Client: The target is protein-glutamate methylesterase from Nitrospira.

Target sequence: MTDQASSRRNVIVIGASLGGVNALQYLCANLPSDLPATVGVVIHRSPWWVSNIPAIYGRTPGGIRVQEAQAHDVLKEGVVYFAPADHHMQFGKGVIQLTRGPKLHFTRPAADALFISAAKTFGDRVIGVVLTGGGADGAHGLIAIKASGGVSVVQDPKEAVDPSMPVNGIRMDSVDHVTPLAELPKLLWCLTTEVAEKRL

Starting minibinder sequence: QPPEYLTKLEELEGMEEIMLQKNFLEFQYKNNPKFSGSKELKKKTDEFLKQLKIVEKNPQLYKEFLKANKIFKEILKEMDR

This is the structural model for those sequences.
Amino acid sequence: MTDQASSRRNVIVIGASLGGVNALQYLCANLPSDLPATVGVVIHRSPWWVSNIPAIYGRTPGGIRVQEAQAHDVLKEGVVYFAPADHHMQFGKGVIQLTRGPKLHFTRPAADALFISAAKTFGDRVIGVVLTGGGADGAHGLIAIKASGGVSVVQDPKEAVDPSMPVNGIRMDSVDHVTPLAELPKLLWCLTTEVAEKRL
Amino acid sequence: QPPEYLTKLEELEGMEEIMLQKNFLEFQYKNNPKFSGSKELKKKTDEFLKQLKIVEKNPQLYKEFLKANKIFKEILKEMDR
Repeated sequence: MTDQASSRRNVIVIGASLGGVNALQYLCANLPSDLPATVGVVIHRSPWWVSNIPAIYGRTPGGIRVQEAQAHDVLKEGVVYFAPADHHMQFGKGVIQLTRGPKLHFTRPAADALFISAAKTFGDRVIGVVLTGGGADGAHGLIAIKASGGVSVVQDPKEAVDPSMPVNGIRMDSVDHVTPLAELPKLLWCLTTEVAEKRL
Repeated sequence: QPPEYLTKLEELEGMEEIMLQKNFLEFQYKNNPKFSGSKELKKKTDEFLKQLKIVEKNPQLYKEFLKANKIFKEILKEMDR
């Protein structure tokens, strides 16, 4: 009974690669600051690459809070956590775990590490999003999210700078949504504010 | 250990990020009187734009991206003063 009322989708996990800096800047600038979800982001980065994440993605006045994840950060709604370079970021039971396990798809961080951990931990509360990028990272994670009752989303490949990641997501499973980037903030708002039983 | 030369993918990813940094600085210069009225922020922004031109001519050299990122970080520090 209360599981249905408490099973609101409140965990968003996002993966991107080439073209992802612009896509994620747009998304962070247009997500409402009161979004009732915690957001995890993997963008592929070389291990030595230095970025100032809040300055790049969190500069919209009054926008959603953006930060680079630190080990043991407590997951909060209305916050976007970017995986640091050279670590896999996993969503554990209410906290962020950073590990230096083997590279996946020749990369660390990898979207699959984040997505699979979120699906395992949060089940049907998870929305997985794969944006522009090269390769197939995120596709297995979207399968895991959907198999756990979550929602799978890909950026419309027709507009993606590199359509490979969205296309591979589509090829691996029937994704729930194929969405232009401009429409993604509204979709995520709708998905996080819906009651799970609405769709009967 | 950072490489001397970037792969083609790394060039593209790095160029994406640095262009967002450029666009941010141009927006601040045009639209933020505190920013445009600061001699120090103007000086550092000019340094960043010069370094960006070097990056554009040498996109395979990681050291040039790192120099641009350092200048950008200094600008952010100065904005917070």

Consultant: All structures and outcomes here are computed rather than measured, with each effect judged by comparing predicted interfaces.

Client: What does F48Q do to the binder?

Consultant: It ranks worse than the starting design, which remains the baseline. Binder Phe48, in helix 3, has no consistent target contact, and the mutant cannot be placed reliably. Contacts do not explain this, though the ring may support the binder's own fold.

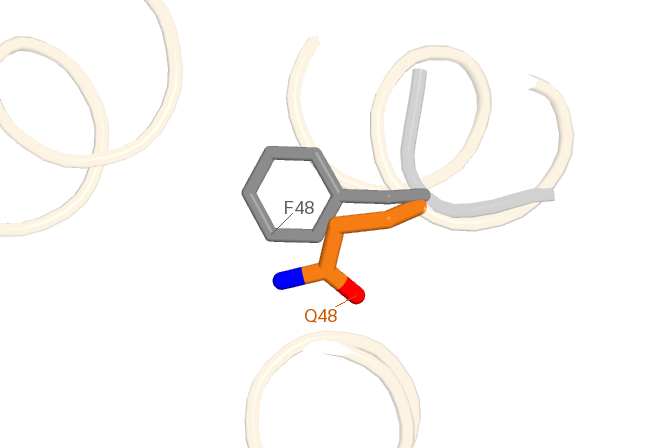
F48Q overlaid on the earlier pose, with the old side chain gray and the new one orange; target residues, blue in close-ups, are too distant to appear. Only one of the repeated predictions is pictured each time, with dashes for its possible hydrogen bonds; the text goes by what most predictions agree on, which may be fewer bonds.

Client: What about F65R, in helix 4?

Consultant: Predicted binding is greatly improved, and this becomes the baseline. Both side chains lie against target Trp49, but arginine may add a cation-pi attraction to the ring. The binder's N-terminal region also rearranges: Tyr5 gains target Gly134 and Gly135, Leu6 trades Trp49 for Phe106, Pro3 leaves Trp48, and Glu10 loses its hydrogen bond to Ser46.

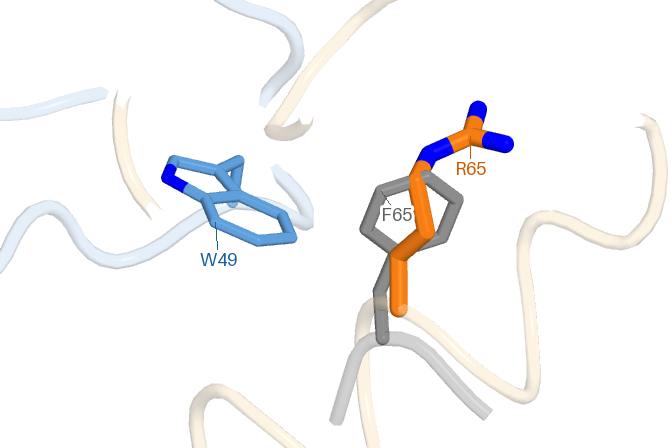
F65R beside target Trp49.

Client: How does F72Q fare?

Consultant: It underperforms badly in silico. Phe72, in binder helix 4, rests against target Asn52 and Ile56, whereas the glutamine mutant has no dependable placement. A polar amide is probably a poor cover for the hydrophobic Ile56.

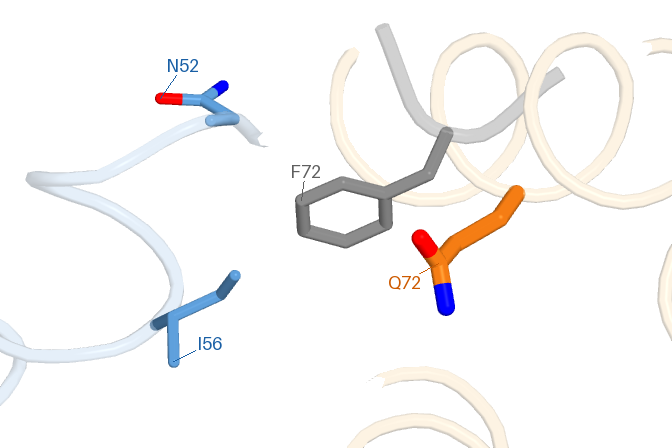
F72Q with target Asn52 and Ile56.

Client: And E17L+L20Q+Y62L?

Consultant: This mutant ranks far worse, and its position on the target is uncertain. In the baseline, binder Glu17 in helix 1 hydrogen-bonds to target Trp49, Ser51 and the backbone of Asn52 and Ile53. Binder Leu20 touches target Gln25, Ile56 and Tyr57, while binder Tyr62 meets Trp49. Reversing polarity at 17 and 20 plausibly spoils both matches, but no single mutation can be blamed.

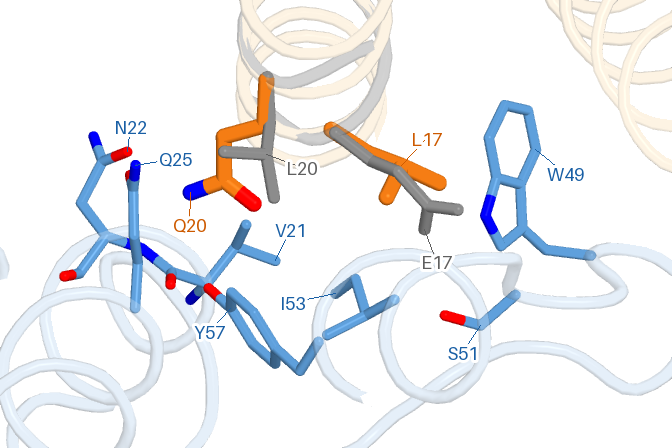
E17L+L20Q overlaid on the earlier pose, near target Gln25, Trp49, Ser51, Ile53 and Tyr57.

Client: What happens with F72Y?

Consultant: It is predicted to bind far worse, with no trustworthy bound arrangement. Tyrosine keeps the ring that meets target Asn52 and Ile56 but adds a hydroxyl. Together with F72Q, this suggests the spot tolerates polar groups poorly.

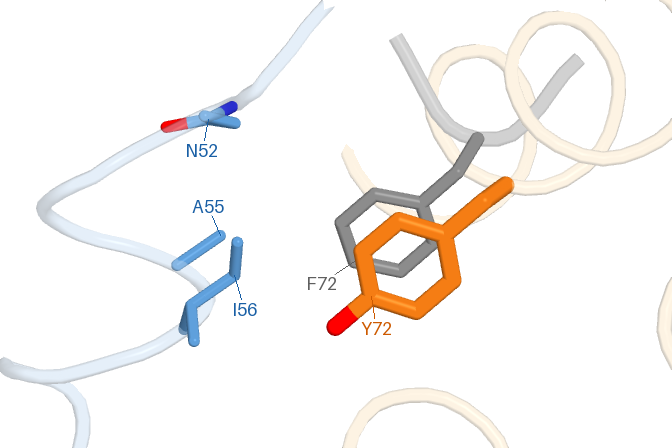
F72Y with target Asn52, Ala55 and Ile56.

Client: What about P3L, in the N-terminal loop?

Consultant: Predicted binding is sharply reduced. Binder Pro3 touches target Phe106 in the baseline, and the mutant does not dock convincingly. Leucine is also hydrophobic, so proline's rigidity or compact shape may be what matters.

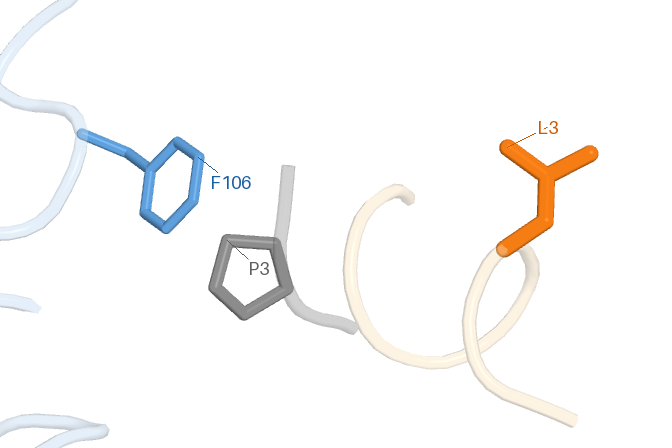
P3L overlaid on the earlier pose, beside target Phe106.

Client: How does E16D compare?

Consultant: Predicted binding is essentially unchanged, so the baseline keeps Glu16. This helix 1 residue touches target Gly19, Val21 and Asn22, hydrogen-bonding to Gly19's backbone and to Asn22. The shorter aspartate retains only the Val21 contact, which suggests those hydrogen bonds are dispensable.

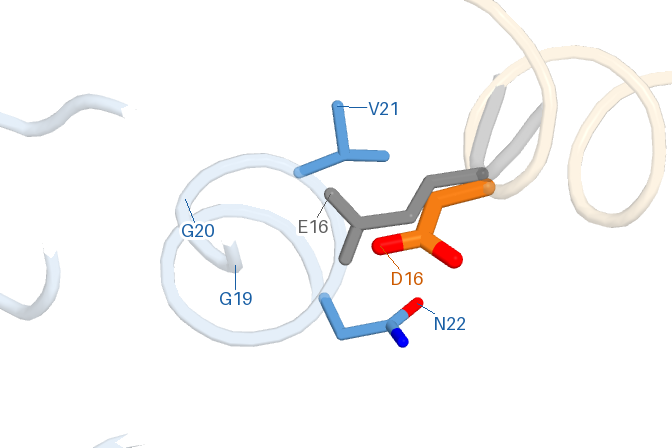
E16D with target Gly19, Gly20, Val21 and Asn22.

Client: And E13Y?

Consultant: It ranks far worse. Glu13, in binder helix 1, hydrogen-bonds to the side chain and backbone of target Ser46 and lies against Trp49. With tyrosine, no reliable complex emerges; a bulky ring may not fit against this target loop.

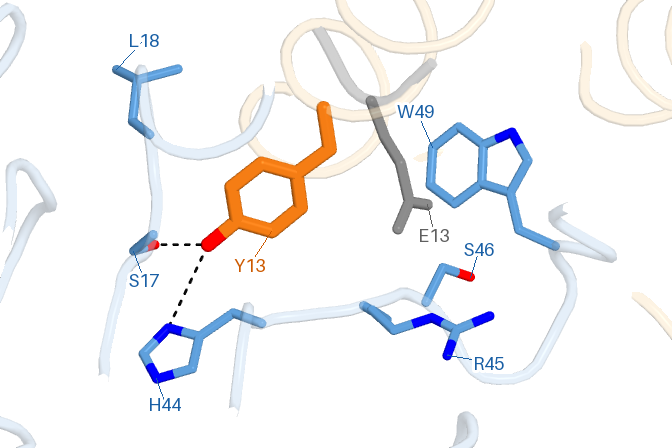
E13Y near target Ser17, Leu18, His44, Arg45, Ser46 and Trp49.

Client: What does E16R do?

Consultant: It is predicted to weaken binding. Like aspartate, arginine keeps only the contact with target Val21, so its positive charge or greater bulk is a likelier cause than the missing hydrogen bonds. The binder's N-terminal loop also shifts from target Phe106, Gly134 and Gly135 to Trp48.

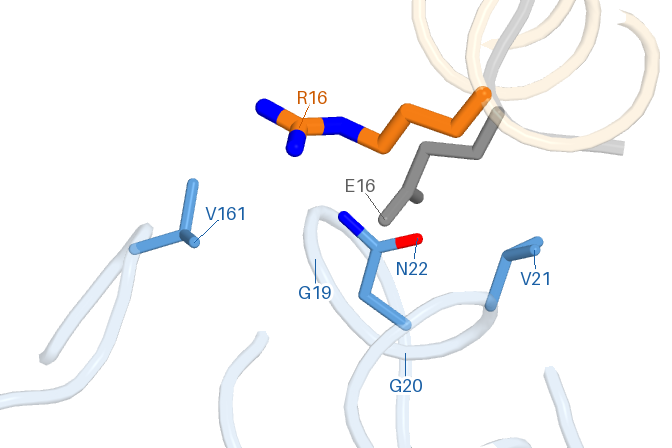
E16R with target Gly19, Gly20, Val21, Asn22 and Val161.

Client: How about L12H, in helix 1?

Consultant: It ranks about level with the baseline and is not kept. Leucine and histidine both rest against target Leu18, so this contact apparently does not require a strictly hydrophobic partner.

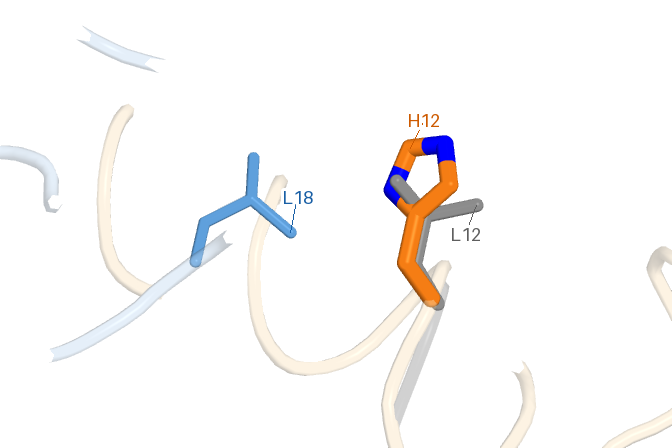
L12H beside target Leu18.

Client: What comes of F24A?

Consultant: The mutant underperforms by a wide margin in silico. Phe24, in binder helix 1, covers target Ile56 and Arg59, and with alanine the binder's placement becomes doubtful. A methyl group is probably too small to cover that stretch of target helix.

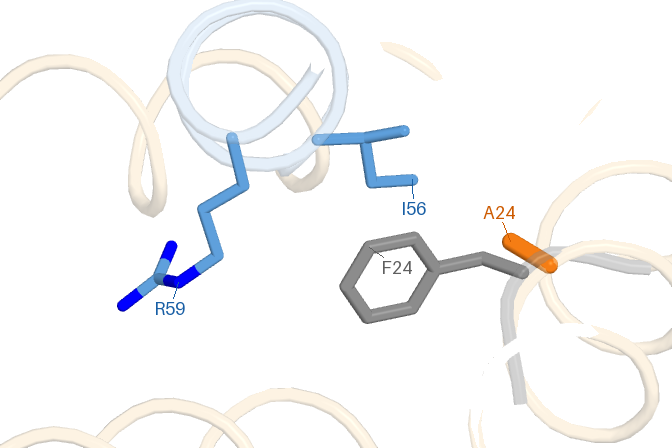
F24A overlaid on the earlier pose, with target Ile56 and Arg59.

Client: And Y5Q?

Consultant: Predicted binding is greatly reduced. Binder Tyr5 lies against target Gly134 and Gly135, while the mutant finds no clear docking position. Glycines leave backbone exposed for a flat ring to rest on, though tyrosine might instead help shape the binder's loop.

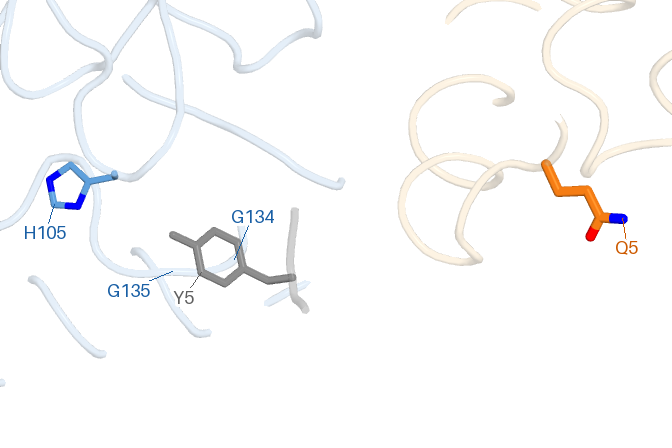
Y5Q overlaid on the earlier pose, near target His105, Gly134 and Gly135.

Client: What is the effect of R65M?

Consultant: It is predicted to bind far worse. Methionine still touches target Trp49, but the binder's N-terminal loop leaves target Phe106, Gly134 and Gly135 for Trp48. Since phenylalanine, methionine and arginine all reach Trp49, arginine's advantage probably comes from its charged group rather than packing alone.

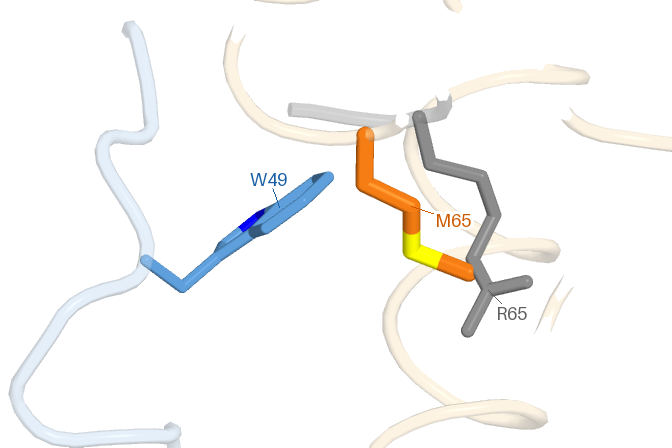
R65M beside target Trp49.

Client: How does E17D do?

Consultant: It ranks worse. Aspartate keeps the hydrogen bond to target Trp49 but loses those to Ser51 and the backbone of Asn52 and Ile53. Binder Phe24 also loses target Arg59, and new contacts elsewhere do not compensate. The charge is the same, so glutamate's extra reach seems to matter.

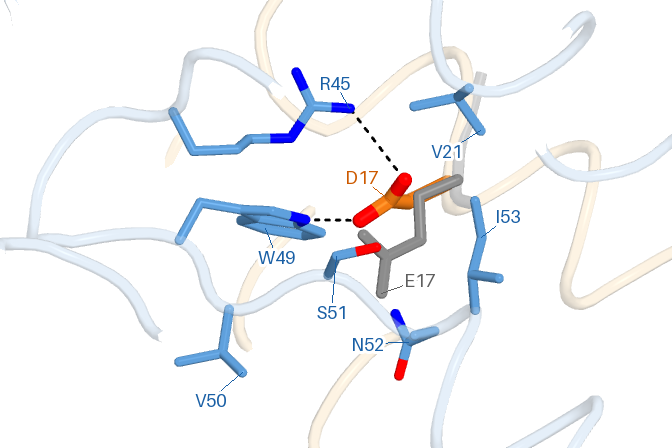
E17D near target Trp49, Val50, Ser51, Asn52 and Ile53.

Client: What about E13Q?

Consultant: It outperforms the baseline in silico and replaces it, keeping F65R. Binder Gln13 hydrogen-bonds to the backbone of target His44 instead of Ser46, which binder Glu10 now engages. Glutamine, unlike tyrosine, preserves glutamate's size, and its amide can donate a hydrogen bond, which may suit this loop. Binder Pro2 and Pro3 settle on target Trp48 while the Phe106, Gly134 and Gly135 contacts disappear, so those are evidently not essential.

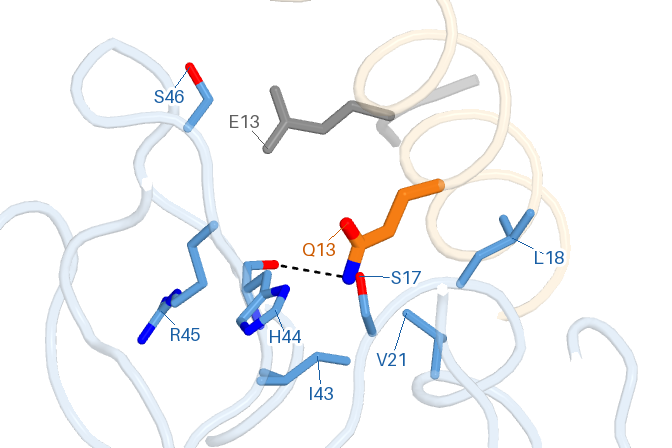
E13Q near target Ser17, Leu18, His44, Arg45 and Ser46.

Client: And G14H+Y62L+L66K?

Consultant: Together they are predicted to strengthen binding greatly, and all three join the baseline. Binder Gly14 only grazes target Trp49, whereas His14 rests against it. In helix 4, Leu66 hardly reaches target Trp48, while Lys66 lies against Trp49; Leu62 keeps tyrosine's contact with Trp48. Binder Glu10 and Gln13 give up their hydrogen bonds to Ser46 and His44 and also gather around Trp49, with Glu10 now hydrogen-bonding to Trp48. Enclosing Trp49 more fully may explain the gain, but no mutation is tested alone, and Y62L also appears in the earlier triple mutant that ranks far worse.

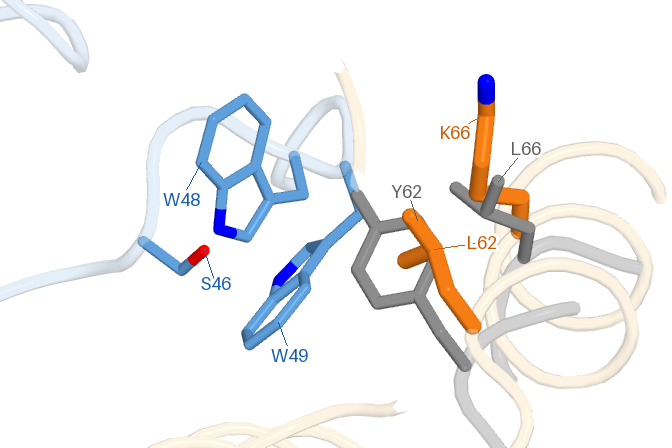
Y62L+L66K with target Ser46, Trp48 and Trp49.

Client: Which design is best overall?

Consultant: The one carrying E13Q+G14H+Y62L+F65R+L66K, which ranks far better than the start and has a confidently predicted interface.

Its sequence: QPPEYLTKLEELQHMEEIMLQKNFLEFQYKNNPKFSGSKELKKKTDEFLKQLKIVEKNPQLLKERKKANKIFKEILKEMDR

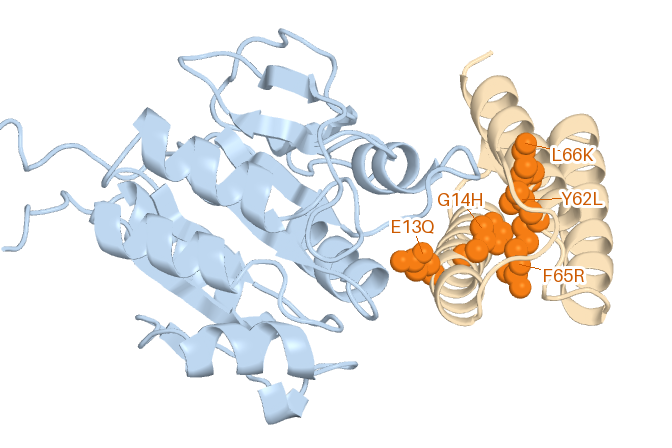
The whole final complex, with the target pale blue, the binder pale orange and side chains that differ from the start as orange spheres.

Client: What does this target want from a binder?

Consultant: The predictions favor surrounding the target's two loop tryptophans. Binder Pro2, Pro3 and Leu62 cover Trp48, while Leu6, Glu10, Gln13, His14 and Lys66 enclose Trp49. Arginine is preferred to phenylalanine or methionine at binder position 65, although it has no steady target contact in the final complex.

For the target's polar groups around Ser51 and Asn52, they favor a full-length glutamate at binder position 17, with Gln21 and Asn69 adding hydrogen bonds nearby. The target helix around Ile56 is best matched by large nonpolar side chains, here binder Leu20, Phe24 and Phe72, though Leu20 is never changed alone. Binder Asp80 adds a modelled salt bridge to target Arg59.

Within the binder, histidine at 12 and aspartate at 16 appear tolerated, and glutamine is favored at 13. The predictions argue against polar groups at 72, shorter side chains at 17 or 24, tyrosine at 13 and arginine at 16. They also favor leaving Pro3, Tyr5 and Phe48 in place, even though the latter two lie outside the final interface.